# Redesigning a minibinder against ferrous iron transport protein A

A tryptophan, followed by a glycine and a proline, marks a loop at the edge of the binding site on ferrous iron transport protein A from Archaea. Beside it lie strands and helices that mix hydrophobic residues with arginines. Our binder is a 63-residue miniprotein. All structures and outcomes here come from computation, not experiment.

The target sequence: MYANDSTPISLIMLNPGEEGQVVYIHGGWGILRRLAELGIYPGAIVRMENKSWGPVVVSVAGIRIAIGRGVASRIYVRPLRRR

The starting binder: SIEEAAREFAEIIARLAEPDEKVRVVFDLEDGESRRFFIIEVPGSVSLEELRRRMEEAERERQ

This is the structural model for those sequences.
């Protein structure tokens, strides 16, 4: 329905229940490799499950991942609004 | 610190996860001028003390 051409936002800006497609991850090869092992890489779909003052919880391919805010803020997604 | 981070993770995991659910935990720690990134897997029933121990163990093994 909506075109997915919005400006990428930090993963932490998604609200619970929203999905985003990963566009890029800020950091060196080490963090990129680590996150890719969890299914978090450019093109992947991530759903925000819950957020707090610190960590966030997301799901990727049906697996729940708790991510510290320092790591989560480095993940940039394009919000997906589907009907 | 690891203690503060462990407390924050334990709280959100206890609120959200089922006791026998396996949860991947991703965190970072400063190491001088760089950051190191860690992944561990814990059950939803993990205690704060065990989570802290697991996070400390992960940090030591990555040296």
């Amino acid at each position: 329905m909506y075109a997915n051409d919005s400006t990428p936002i930090s993963l932490i800006m998604l609200n619970p229940g929203e999905e985003g497609q990963v566009v890029y991850i800020h950091g060196g090869w080490g963090i990129l490799r680590r996150l890719a092992e969890l299914g978090i890489y450019p093109g992947a779909i991530v759903r925000m499950e819950n957020k707090s003052w610190g960590p966030v919880v997301v799901s990727v391919a049906g697996i729940r991942i708790a991510i510290g805010r320092g790591v989560a803020s480095r993940i940039y997604v394009r919000p997906l609004r589907r009907r | 610190s690891i203690e503060e981070a462990a407390r924050e993770f334990a709280e959100i995991i206890a609120r959200l996860a089922e006791p026998d659910e396996k949860v991947r935990v991703v965190f970072d720690l400063e190491d001088g001028e760089s950051r190191r990134f860690f992944i561990i897997e814990v059950p939803g029933s993990v205690s704060l003390e065990e989570l802290r121990r697991r996070m400390e163990e992960a940090e030591r093994e990555r040296q």

The binder's first helix lays E8, F9, I12 and L16 across the target, from P55 toward N50 and R64. Its first strand pairs with the target's backbone at R64, A66 and G68, while its second faces the target's helical I31, R34 and L38. Each variant is built on the best design so far, the incumbent, and compared with it.

## R24Q/D28E/F37L

Is the R24Q/D28E/F37L variant predicted to be the better binder? Yes, it is predicted to be better, and it becomes the incumbent.

On the first strand, Q24 keeps the arginine's packing against target L38 and I65 and its backbone pairing. E28, longer than aspartate, adds a salt bridge to target R74. On the second strand, L37 trades contact with R74 for packing and a backbone hydrogen bond with target R34, while binder V26 loses target V71. The salt bridge is a plausible contributor, but the three replacements cannot be separated.

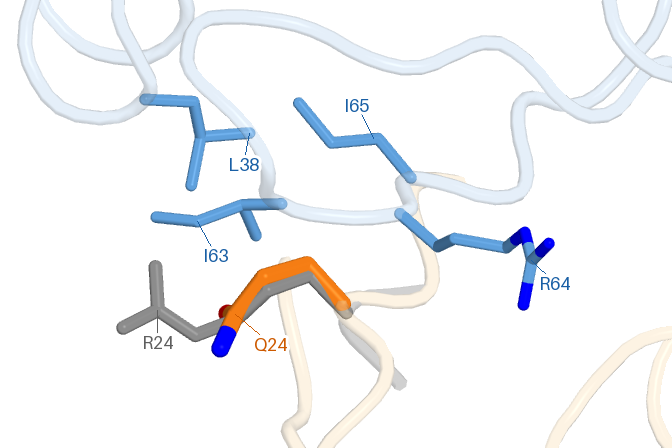
R24Q beside target L38, R64 and I65, with the old side chain gray, the new one orange and target residues blue. These views use one predicted model apiece and draw its polar contacts as dashes; a bond that most other predictions lack is treated as absent in the text.

## F9M

Would you expect F9M to destabilise the complex? Yes, the complex is likely destabilised, and the incumbent stays.

From the first helix, methionine touches target P55, A66 and I67, just as phenylalanine does, so the contacts alone do not explain the loss. A flat, rigid ring may fit this surface better than a flexible chain.

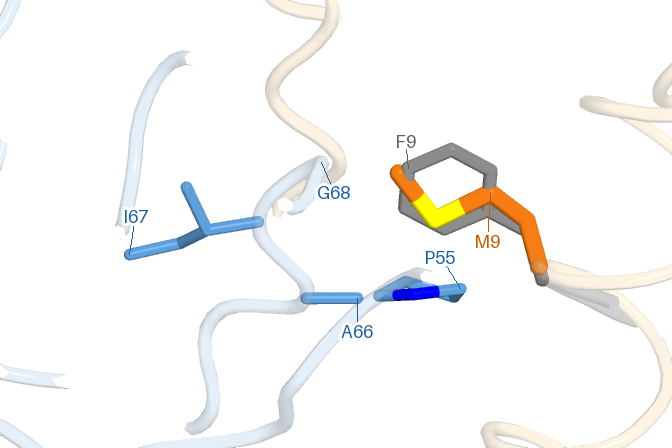
F9M with target P55, A66, I67 and G68.

## A17I/D20R

Does A17I/D20R compromise recognition of the target? No, predicted recognition improves, and both replacements are carried forward.

In the binder's loop, A17 only grazes target R64, whereas I17 rests against it. Binder V23 also gains contact with target R64 and I65. An arginine's long stem offers a surface for hydrophobic packing, which may help here. Position 20 makes no lasting contact with either side chain, though an indirect effect remains possible.

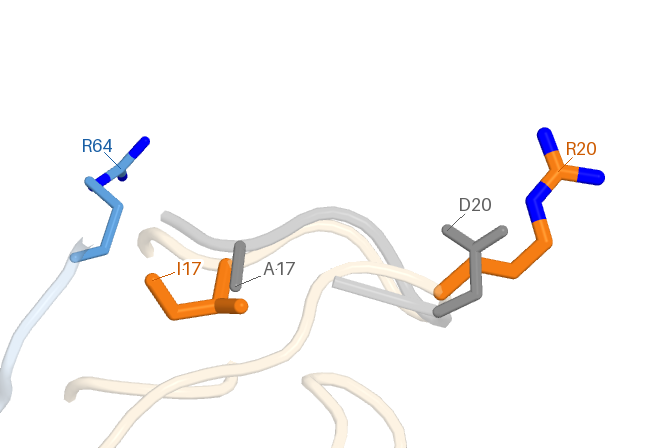
A17I and D20R, shown with target R64.

## F9M/F38L

How would you characterise the outcome of F9M/F38L? Predicted binding is impaired, so neither replacement is kept.

M9 misses target G68, which F9 reaches in this incumbent. On the binder's second strand, position 38 only brushes target R34 either way. Since F9M has already lost alone, it is the likelier cause.

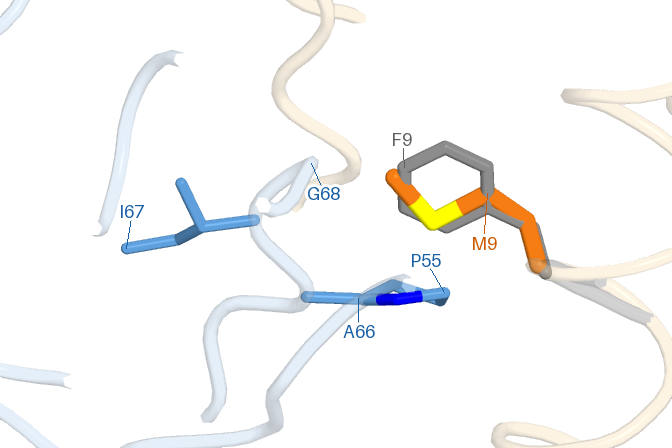
F9M amid target P55, A66, I67 and G68.

## E21Y

Can you tell me whether the E21Y variant binds less or more avidly than the incumbent? Far less avidly, by prediction, and it is discarded.

E21, in the binder's loop, forms a salt bridge with target R64, which neutral tyrosine cannot do. Losing that charge pair may matter at this stage, but the variant yields no reliable bound arrangement to inspect.

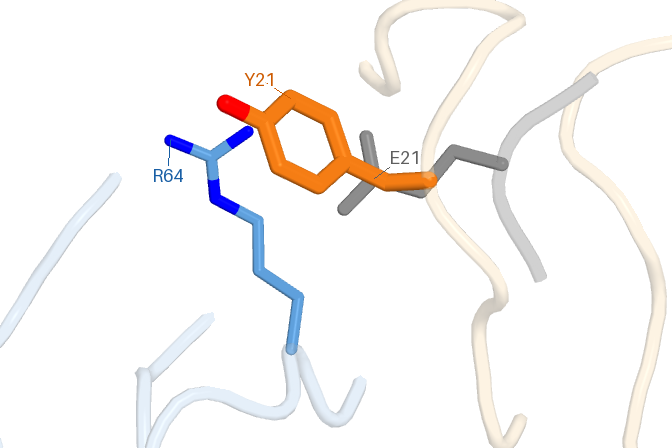
E21Y and target R64.

## L16S

Is the L16S variant predicted to be the better binder? Yes, it is predicted to be better and takes over as incumbent.

At the end of the first helix, leucine packs against target N50 and V57. Serine keeps the V57 contact and the backbone hydrogen bond to target R64, and its hydroxyl can hydrogen-bond to N50, as the model shows. Binder I12 now reaches N50 too. This single replacement suggests that the asparagine prefers a small polar partner to a bulky hydrophobic one.

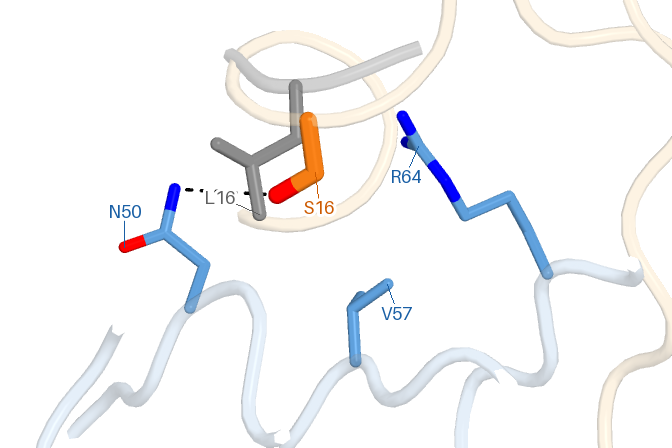
L16S with target N50, V57 and R64.

## A5Q/F9H

Would you expect A5Q/F9H to destabilise the complex? Yes, it is likely destabilised severely, and the incumbent stands.

Both positions lie in the first helix. A5 has no persistent target contact, while F9 covers target P55, A66, I67 and G68. A polar histidine may suit that patch less well, but no trustworthy complex emerges, and we cannot divide the blame.

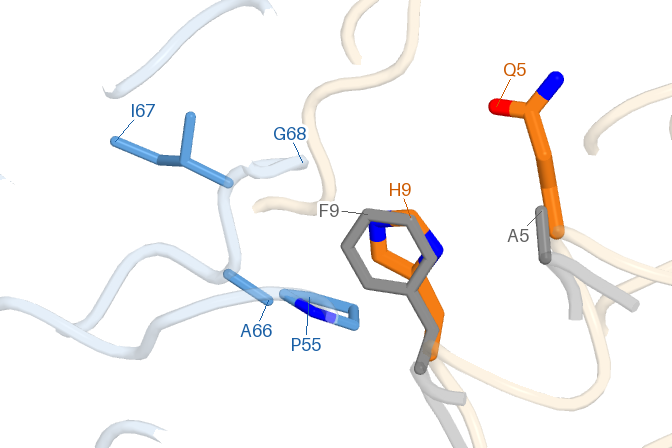
F9H and A5Q, shown with target P55, A66, I67 and G68.

## E8L/R15T/E21Y

Does E8L/R15T/E21Y compromise recognition? Yes, predicted recognition is compromised, and the variant is dropped.

In the first helix, L8 keeps target P55 and adds the loop tryptophan, W53. The shorter T15, however, gives up the arginine's hydrogen bond to target N50, which may outweigh that gain. Y21 finds no regular partner. Notice that binder E21 hardly touches target R64 in this incumbent, so a broken salt bridge cannot explain this loss.

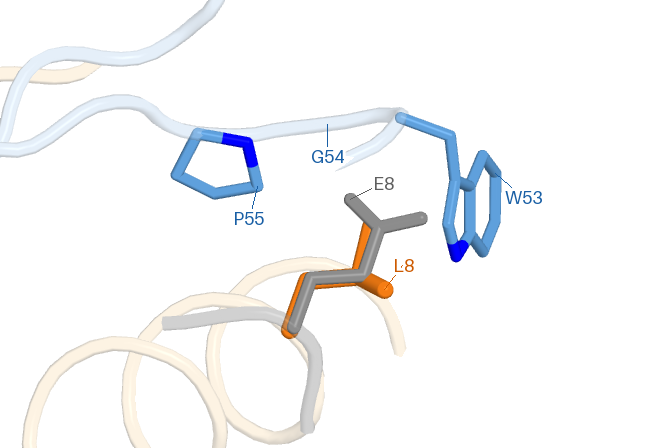
E8L beside target W53, G54 and P55.

## F9I/I17A/Q24E

How would you characterise F9I/I17A/Q24E? Binding is predicted to be impaired, and the incumbent remains.

I9 keeps only target P55, and A17 withdraws from target R64, while E24 preserves the glutamine's contacts. Elsewhere, binder I13, E21 and V26 pick up target A66, R64 and V71 respectively, and binder V23 loses I65. The shrunken footprint at position 9 is a reasonable suspect, though it is not isolated.

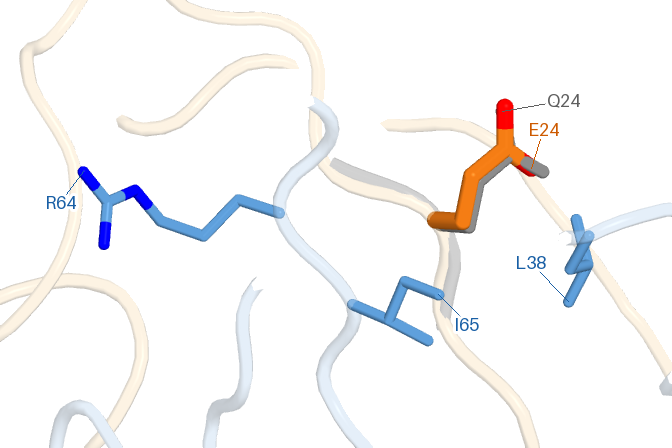
Q24E with target L38, R64 and I65.

## E4R/I17A

Does the E4R/I17A variant bind less or more avidly? About equally avidly, the prediction says, so the incumbent is retained.

Position 4, early in the first helix, has no sustained target contact in either form. A17 again lets go of target R64, and binder V23 of I65, but binder E21 and I13 settle against R64 and A66. Either those contacts or R4 may compensate, so I17 does not look indispensable.

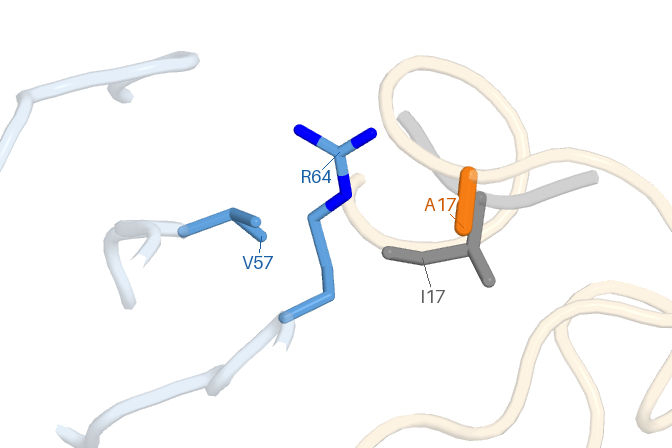
I17A near target V57 and R64.

## S16F/R20N/Q24R

Is the S16F/R20N/Q24R variant predicted to be the better binder? No, it is predicted to be worse and is set aside.

F16 loses the serine's hydrogen bond to target N50 and its contact with V57, and binder I12 slips off N50. R24 loses packing with target I65 and backbone pairing with R64. Position 20 still has no stable contact, while binder R62 comes near the like-charged target R34. Several of these changes could contribute, and the result agrees with a preference for serine at 16.

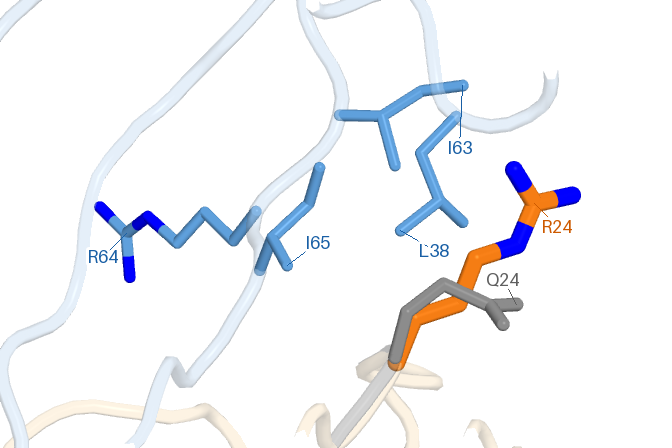
Q24R with target L38, R64 and I65.

## R15F/S16M/V26L

Would you expect R15F/S16M/V26L to destabilise the complex? Yes, it is likely destabilised greatly, and nothing is carried forward.

F15 and M16 both forfeit hydrogen bonds to target N50, although M16 packs against it and reaches target E49. Binder I12 loses target N50 and K51. On the first strand, L26 keeps its backbone pairing but exchanges target I67 for L35 and L38. Stripping N50 of its polar partners plausibly costs much, though L26 may share responsibility.

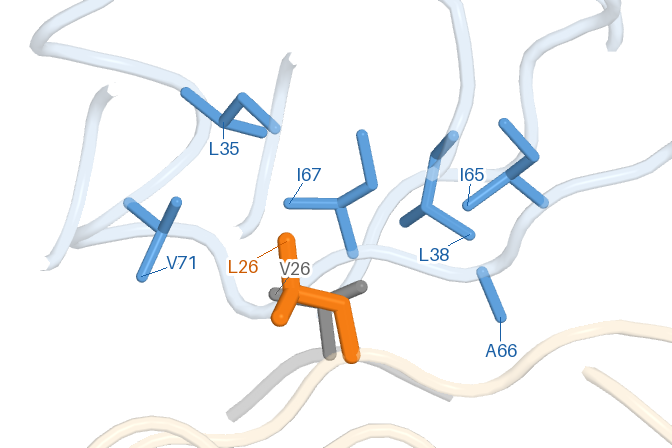
V26L among target L35, L38, I65, A66, I67 and V71.

## F9H

Does F9H alone compromise recognition? Yes, recognition is predicted to suffer, and F9 stays.

Histidine keeps target P55 and A66 and hydrogen-bonds to the backbone of G68, but loses I67. The new bond apparently does not repay the lost hydrophobic packing. The setback is milder than with A5Q/F9H, suggesting that A5Q adds to the harm in that pair.

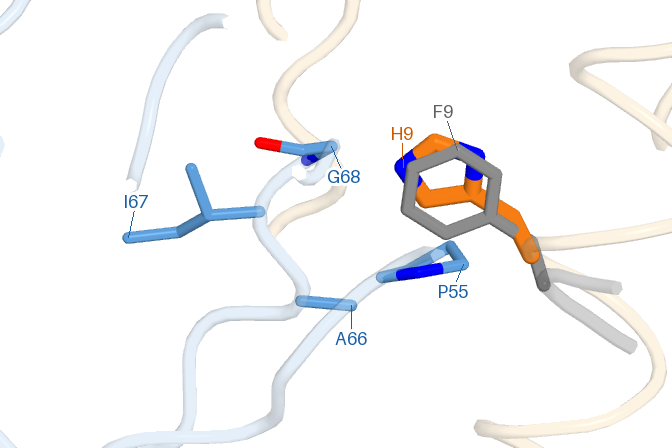
F9H against target P55, A66, I67 and G68.

## F9W

What binding outcome would you assign to F9W? Predicted binding is heavily impaired, and the replacement is rejected.

Tryptophan touches target P55, A66, I67 and G68, exactly as phenylalanine does, so the contacts offer no explanation. Perhaps the larger ring fits awkwardly between the binder's helix and the target.

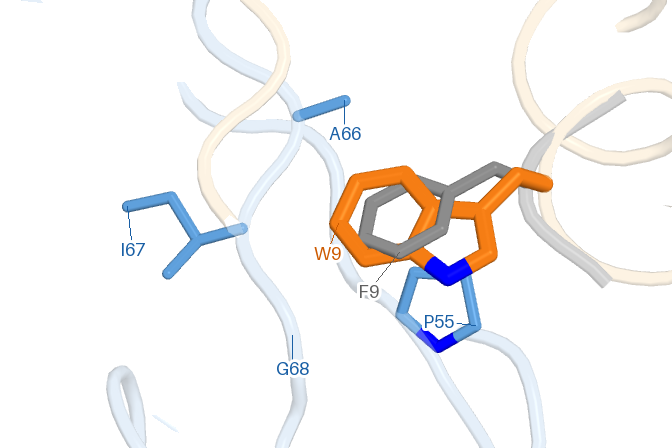
F9W with target P55, A66, I67 and G68.

## E8K/F9I/V26I

Would you say the E8K/F9I/V26I variant binds less or more avidly? Less avidly, as modelled, and the incumbent holds.

K8 touches target P55 as glutamate does. I26 keeps its backbone pairing and target I67, and adds L35, L38, I65 and V71. Yet I9 again retains only P55. Wider packing at 26 does not rescue the combination, although its own effect remains unknown.

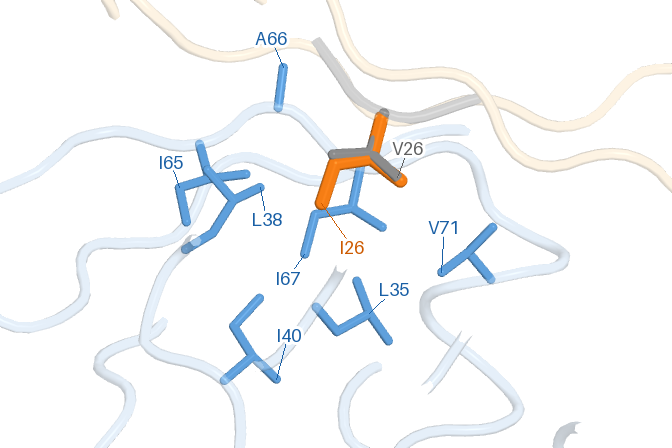
V26I among target L35, L38, I40, I65, A66, I67 and V71.

## E4R/F9H

Is the E4R/F9H variant predicted to be the better binder? No, it is predicted to be comparable, and the incumbent is kept.

H9 now packs against target P55, A66 and I67 but not G68, and R4 has no enduring target contact. Because F9H alone is worse, E4R seems to offset it, by a route the contacts leave unclear.

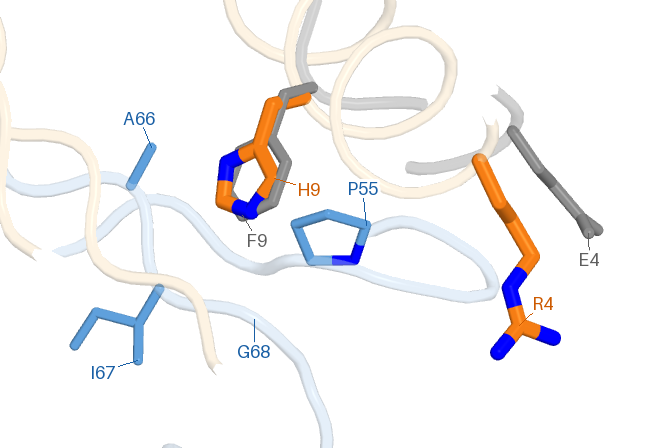
F9H and E4R, shown with target P55, A66, I67 and G68.

## K22R

Would you expect K22R to destabilise the complex? No, stability likely stays about the same, and the incumbent is unchanged.

At the start of the first strand, both side chains merely skim target R64. Exchanging one positive residue for another at the margin changes little chemistry.

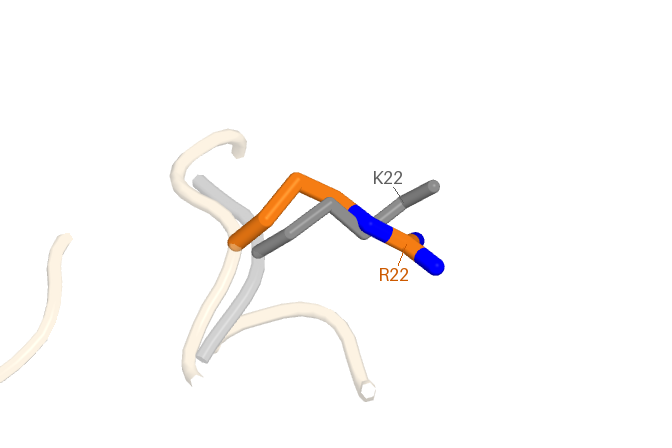
K22R, with no target residue close enough to be drawn.

## What this target wants from a binder

The best design is the incumbent established by L16S, carrying L16S/A17I/D20R/R24Q/D28E/F37L. It is predicted to bind far better than the starting design, with a confidently modelled interface.

Its sequence: SIEEAAREFAEIIARSIEPREKVQVVFELEDGESRRLFIIEVPGSVSLEELRRRMEEAERERQ

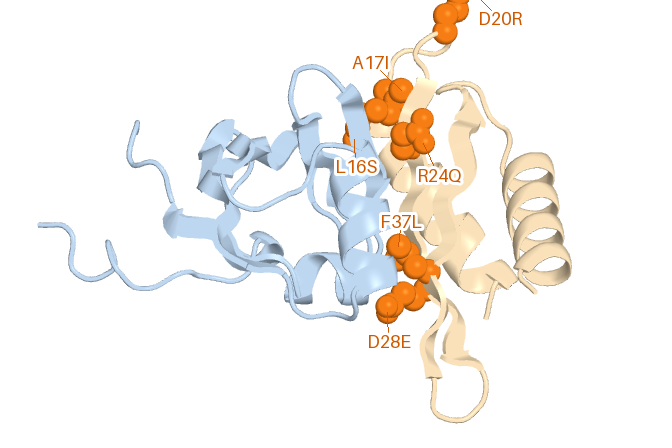
The whole final complex, with the target pale blue, the binder pale orange and side chains that differ from the start as orange spheres.

Along the binder's first helix, the predictions favor phenylalanine at 9, covering target P55 and A66 through G68, with I12 packed nearby. No alternative tried at 9 improves the design. They also favor polar partners for target N50: a small serine at 16, supported by its own comparison, and arginine at 15, supported only by combinations.

On the strands, the favored design pairs the backbone of Q24 and V26 with target R64, A66 and G68. It places an acid, E28, against target R74, and aliphatic L37 and I39 against the target's helical I31, R34 and L38. Binder I17 and V23 rest on target R64, though I17 appears negotiable.

The predictions argue against flexible, branched or oversized side chains at binder position 9, bulky hydrophobic ones at 16, and tyrosine at 21. They also warn against trusting extra contacts alone, since variants that reach target W53 or spread further from binder position 26 still lose when accompanying replacements give up contacts at P55's neighbouring patch or at N50.